# Mutating a nanobody against a SiaC family protein

The target was a SiaC family regulatory phosphoprotein domain-containing protein from Bacteroidota.

Target sequence: MEPLRIKSAIDTPEVSFDPGTLRFCISGISHPENAKEFYTKLLVWLDEFFEKNQDKQAEPITLDLNFRYINSTSYKYLREVLRKLTVFHKKGFNIQIVWQYQVEDEDLLEEGQILLSLPDIKLNHQFISYE

Starting nanobody, numbered sequentially along the chain: QVQLVESGGGSVQAGGSLRLSCAASGKTFSIGALGWFRQAPGKEREGVAALLTSNGFPYYADSVKGRFTVSLDNAKNTVYLQMNSLKPEDTALYYCAASTIPGVVSLSRKRYDYWGQGTQVTVSA

Here is the predicted structure of the unmutated complex.
Amino acid sequence: MEPLRIKSAIDTPEVSFDPGTLRFCISGISHPENAKEFYTKLLVWLDEFFEKNQDKQAEPITLDLNFRYINSTSYKYLREVLRKLTVFHKKGFNIQIVWQYQVEDEDLLEEGQILLSLPDIKLNHQFISYE
Amino acid sequence: QVQLVESGGGSVQAGGSLRLSCAASGKTFSIGALGWFRQAPGKEREGVAALLTSNGFPYYADSVKGRFTVSLDNAKNTVYLQMNSLKPEDTALYYCAASTIPGVVSLSRKRYDYWGQGTQVTVSA
Repeated sequence: MEPLRIKSAIDTPEVSFDPGTLRFCISGISHPENAKEFYTKLLVWLDEFFEKNQDKQAEPITLDLNFRYINSTSYKYLREVLRKLTVFHKKGFNIQIVWQYQVEDEDLLEEGQILLSLPDIKLNHQFISYE
Repeated sequence: QVQLVESGGGSVQAGGSLRLSCAASGKTFSIGALGWFRQAPGKEREGVAALLTSNGFPYYADSVKGRFTVSLDNAKNTVYLQMNSLKPEDTALYYCAASTIPGVVSLSRKRYDYWGQGTQVTVSA
């Protein structure tokens, strides 16, 4: 299965989902003009990944989220990504979320805390602050 | 209301090992993360390794990955730093630090509320 790689642009984040390492990364600025189109690529890739990888790995699948900025429409679709991961977690996949944020950006931390505490998101998670 | 006391520092030749300990006392239930920082002469204090107290999730500086291991003994309220394959560049005063923010691990000194006095590590060539 091919990795999903999307280079960052002025208003869209970098995406690197590597099925070999089980490390799925989204980083940068998310303010796309068409958030549905952008994030549907991720959702479709994830559906294919979990269909082709029915053998549940001992090592965790890690979604590493490192936004500098995320707008409200991107946040909505990120929630859909996390809901999809919650479905597969309930099926026995070992999934964890890492939410990274710049240490001064208390609003971004709060956004991650609220999102990952939603009742329809049931995933192991931790936060990393960085300089 | 948290006190941190480091121990285990000393002198060792390059390639050697040391294990640092940090005993936490006081309101230890309020600690969300424990970390190790170091400061070499003339340099800024930098994060080395930290972990979440809730689940042990560790975070390491790139310069120490694969050589250092941070671990926690909850029964003793003690965090350890196992330092292997030591280099002269590791020479520094090592500090233990505690943060009260639950669920957040960091190598930023700004996130830590409580600090120990430090223990010296010296690595000779």

All structures and binding effects described here were computed, not measured.

## F57S

The first candidate put serine in place of Phe57, a CDR2 residue that lay against the target's Val98, Gln126 and Ile128. The mutation was predicted to be very harmful compared with the starting design, our initial reference. No reliable binding mode emerged, probably because a small polar side chain could not cover this largely hydrophobic patch.

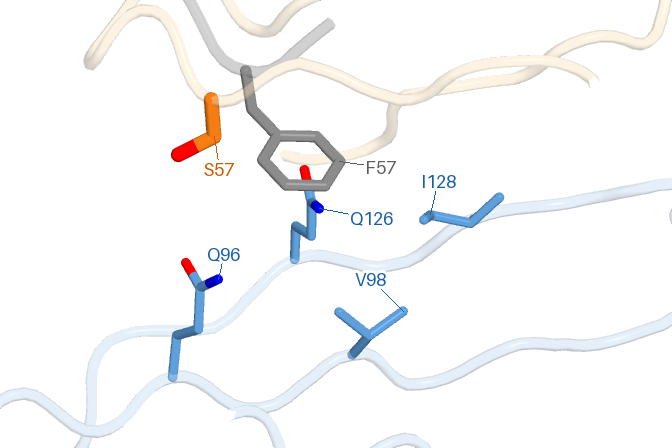
F57S near target Val98, Gln126 and Ile128, with the old side chain gray, the new one orange and target residues blue. Only one of the repeated predictions is pictured each time, with dashes for its possible hydrogen bonds; the description keeps to bonds found in a majority of the models.

## L52H and R111W

Leu52 in CDR2 grazed the target's Gln126, while Arg111 in CDR3 rested on target Val103 and formed a salt bridge with Glu106. Replacing both was predicted to be severely harmful. The complex became uncertain, and this candidate alone could not show which mutation was responsible.

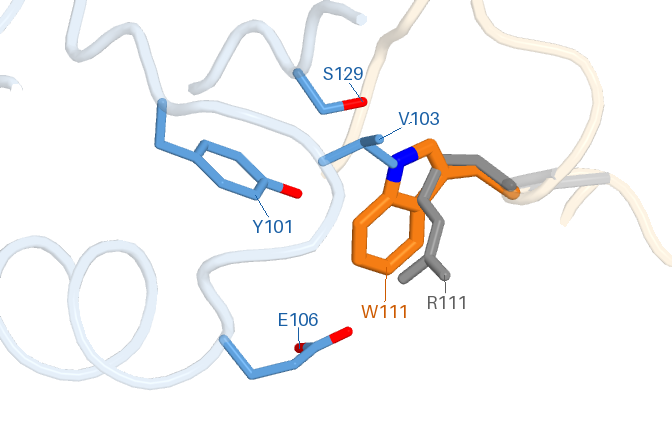
R111W, overlaid on the reference pose, near target Val103 and Glu106.

## S106H

Ser106 in CDR3 hydrogen-bonded to the target's Ser129. Histidine here was predicted to be highly harmful, and left no dependable pose. Although imidazole can hydrogen-bond, it probably needed more room than the short hydroxyl side chain.

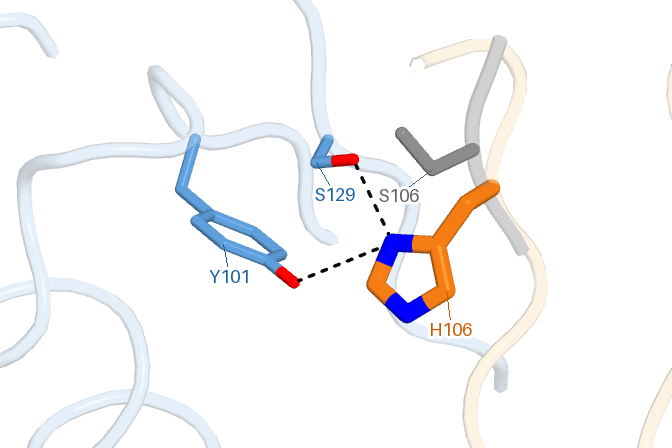
S106H beside target Tyr101 and Ser129.

## Y59H

Tyr59 in CDR2 leaned on the target's Ile128. The prediction for histidine was strongly harmful, with no trustworthy placement of the nanobody. A more polar ring may have been a poor partner for that aliphatic side chain.

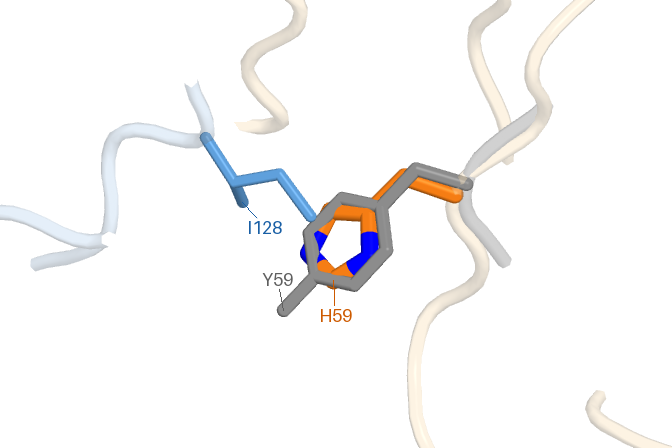
Y59H beside target Ile128.

## V105A and R111K

Val105 in CDR3 made backbone hydrogen bonds with target Phe127 and Ser129, like a paired β-strand, and its side chain touched Ile128. It became alanine, while Arg111, the partner of target Val103 and Glu106, became lysine. Together they were predicted to be very harmful, and the pose was unresolved. Alanine favors strands less than valine, and lysine offers fewer hydrogen bonds than arginine, so either could have contributed.

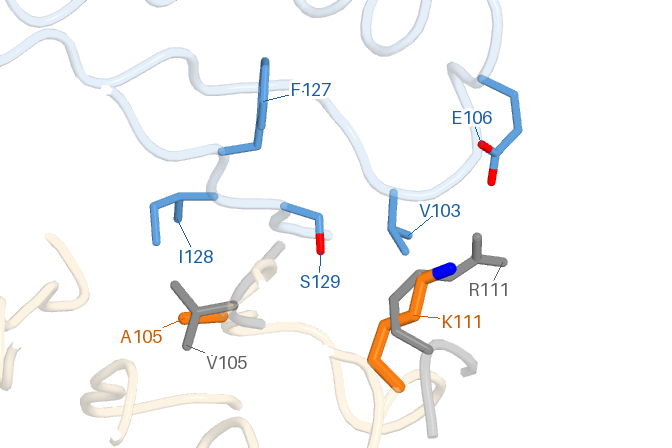
V105A and R111K near target Val103, Glu106, Phe127, Ile128 and Ser129.

## F57E

This candidate exchanged the Phe57 ring, seated on target Val98, Gln126 and Ile128, for glutamate. A severely harmful effect was predicted, again without a credible complex. Burying a carboxylate is costly, and the serine and glutamate results together suggested that this patch needed nonpolar cover.

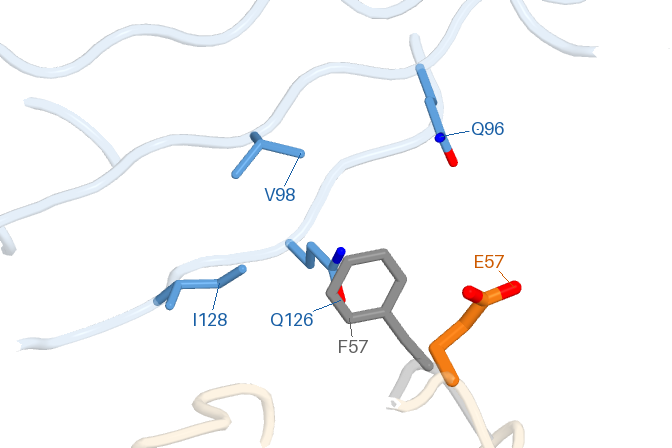
F57E near target Val98, Gln126 and Ile128.

## L52H

Here only Leu52, with its slight contact to target Gln126, was changed. Histidine was predicted to be very harmful and gave no convincing pose. So faint a contact hardly explained this, though leucine may have supported the nanobody's own loops. L52H could therefore account for the earlier double mutant's result, leaving R111W unjudged.

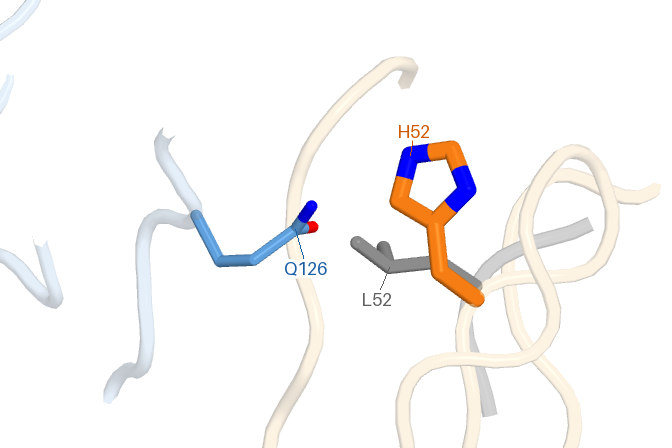
L52H beside target Gln126.

## G103R

The nanobody's Gly103, in CDR3, made a backbone hydrogen bond with target Phe127. Arginine was predicted to be helpful, and this candidate became the reference. The backbone bond survived, while the new residue lay along target His125 and Phe127 and hydrogen-bonded to the His125 backbone. A long side chain apparently reached surface that glycine had left unused.

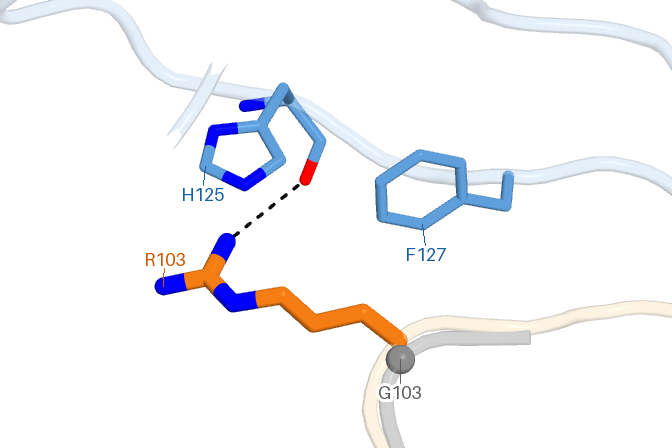
G103R beside target His125 and Phe127.

## S106L and S108R

In the new reference, Ser106 hydrogen-bonded to both the backbone and side chain of target Ser129. Nearby Ser108 touched and hydrogen-bonded to target Glu131. Leucine and arginine at these positions were jointly predicted to be highly harmful. No reliable pose remained; crowding and lost hydroxyls were plausible causes, but neither mutation was isolated.

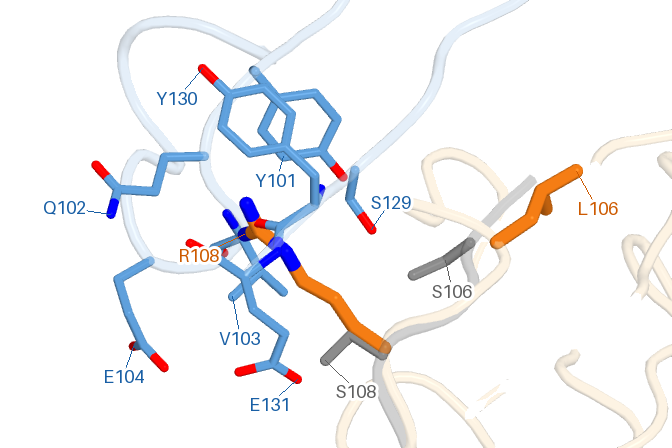
S106L and S108R, overlaid on the reference pose, near target Ser129 and Glu131.

## R111F

Arg111 contacted target Val103 in this reference but lacked the Glu106 salt bridge. Phenylalanine was predicted to be harmless, with no real gain, so arginine stayed. The ring only brushed target Tyr101 and Ser129, suggesting that the positive charge was dispensable.

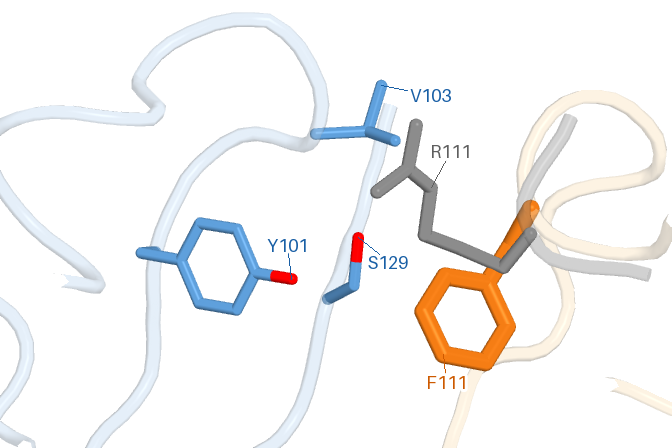
R111F near target Tyr101, Val103 and Ser129.

## Y59I

Tyr59, resting on target Ile128, next became isoleucine. This came out as harmless in the prediction, leaving the reference unchanged. Ile59 made only glancing contact with Ile128, and the nanobody's Val105 lost its packing there. Given the histidine result, nonpolar character seemed to matter more than a ring.

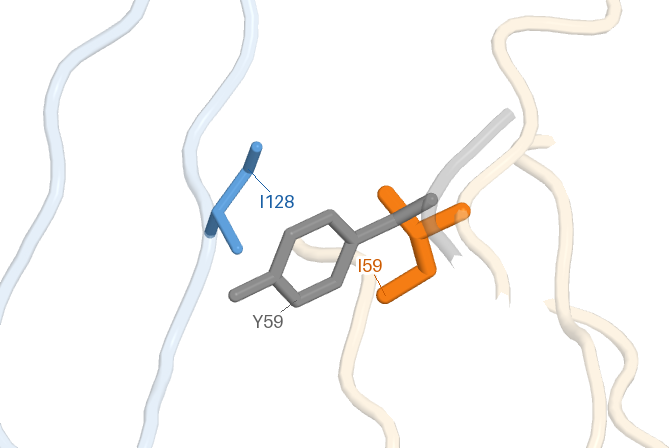
Y59I beside target Ile128.

## S106D

Aspartate replaced Ser106 and its hydrogen bonds to target Ser129. It was predicted to be strongly harmful, with the binding mode in doubt. Even this modest enlargement may not have fitted, and a carboxylate cannot donate a hydrogen bond as a hydroxyl does.

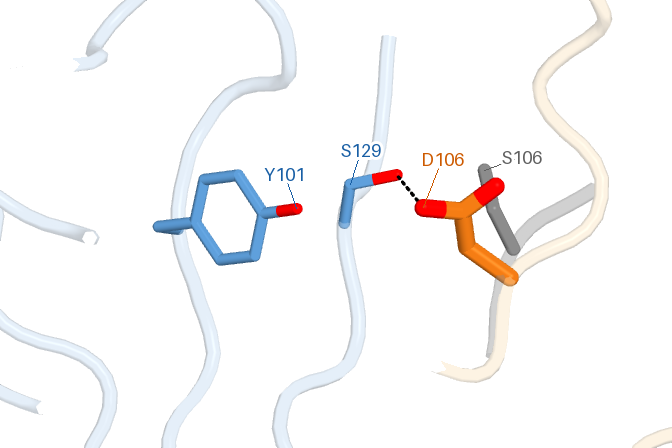
S106D beside target Tyr101 and Ser129.

## S106R

The same serine, bonded to target Ser129, was changed to arginine. The prediction was very harmful, and the nanobody could not be placed with confidence. Histidine and both charges had now fared badly, pointing to a need for serine's size and geometry.

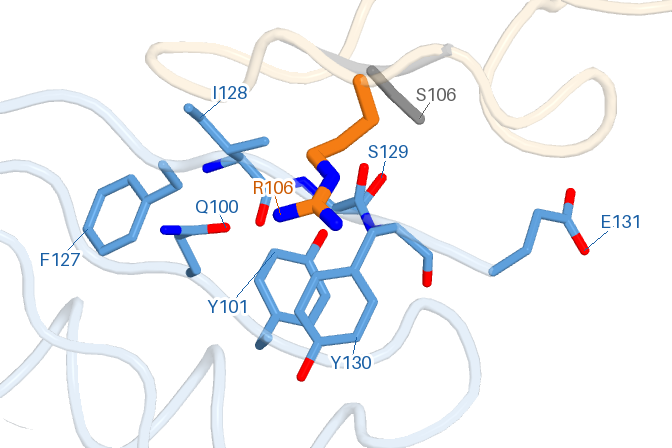
S106R, overlaid on the reference pose, near target Tyr101, Ser129 and Glu131.

## R103Y and R111N

The nanobody's Arg103 engaged target His125 and Phe127, and Arg111 touched target Val103. Substituting tyrosine and asparagine, respectively, was predicted to be harmful. Tyr103 kept only the backbone bond to Phe127, while Asn111 gained a hydrogen bond to target Ser129. The lost packing may have outweighed that gain, though the two effects could not be separated.

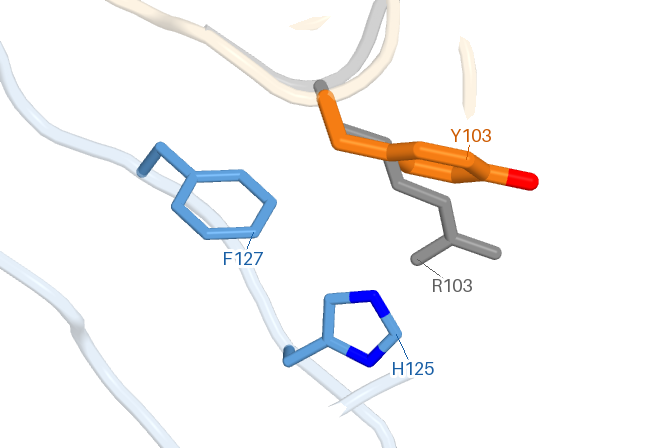
R103Y beside target His125 and Phe127.

## R103G and K110Y

This candidate returned Arg103, which lay on target His125 and Phe127, to glycine. It also put tyrosine at CDR3's Lys110, which formed a salt bridge with target Glu104. The pair was predicted to be harmful. Gly103 retained just its backbone bond and Tyr110 skimmed target Glu131, although Arg111 gained a hydrogen bond to the target's Val103 backbone. Undoing G103R probably explained some of the decline, leaving the cost of the lost salt bridge uncertain.

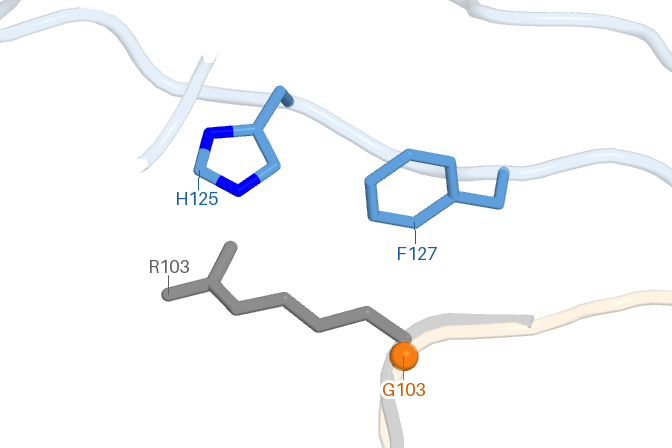
R103G beside target His125 and Phe127.

## L52I and R103K

Leu52, by now packed against target Gln126, became isoleucine, and Arg103, on target His125 and Phe127, became lysine. The combination was predicted to be helpful and became the reference. Ile52 still contacted Gln126, while Lys103 kept only the backbone bond to Phe127. These contacts did not explain the gain, and neither mutation could be credited alone.

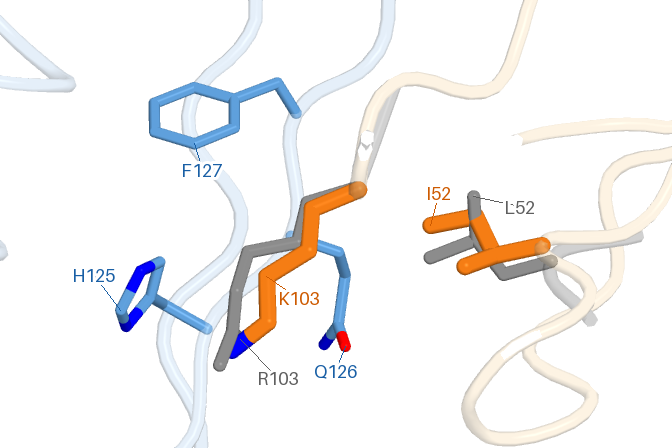
L52I and R103K near target His125, Gln126 and Phe127.

## R111I

In this reference, Arg111 touched target Val103 and again formed a salt bridge with Glu106. Isoleucine was predicted to be very helpful and was carried forward. It made only light contact with target Val103 and Ser129, too little to explain so large a gain. A compact, β-branched residue may have steadied CDR3 in a way phenylalanine had not, though the two were tested in different backgrounds.

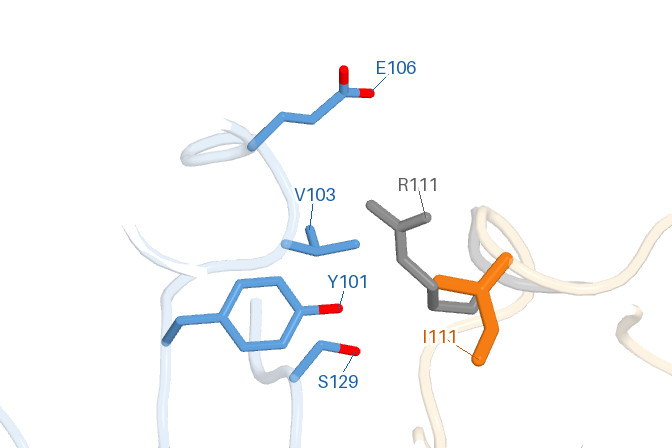
R111I near target Tyr101, Val103, Glu106 and Ser129.

## What the target wants from a binder

The best design carried L52I, G103K and R111I. It had a confidently modelled interface and was predicted to be far better than the start.

Final sequence: QVQLVESGGGSVQAGGSLRLSCAASGKTFSIGALGWFRQAPGKEREGVAALITSNGFPYYADSVKGRFTVSLDNAKNTVYLQMNSLKPEDTALYYCAASTIPKVVSLSRKIYDYWGQGTQVTVSA

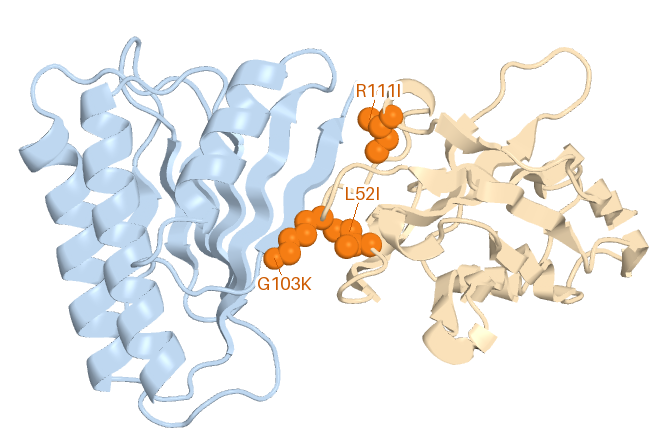
The final complex, with the target pale blue, the nanobody pale orange and the side chains that differ from the start as orange spheres.

The predictions favored a CDR3 paired along the target strand bearing Phe127 and Ser129, through the backbones of binder positions 103 and 105. Between them, the binder's Val104, never varied, covered target Tyr101 and Phe127. Position 103 did best with a long, basic side chain; the final lysine packed on Phe127. Position 106 favored serine for hydrogen bonding to target Ser129. The retained Ser108 hydrogen-bonded to target Glu131, and Lys110 formed salt bridges with Glu104 and Glu131, though neither binder residue was tested alone. At 111, isoleucine was preferred to arginine despite the lost salt bridge.

In CDR2, the predictions favored nonpolar cover over target Val98, Gln126 and Ile128: phenylalanine at 57, an aliphatic residue at 52, and tyrosine or isoleucine at 59. The unmutated Asn55 added a hydrogen bond to Gln126. The changes to avoid, by these predictions, were small polar or acidic residues at 57, histidine at 52 or 59, and larger or charged residues at 106.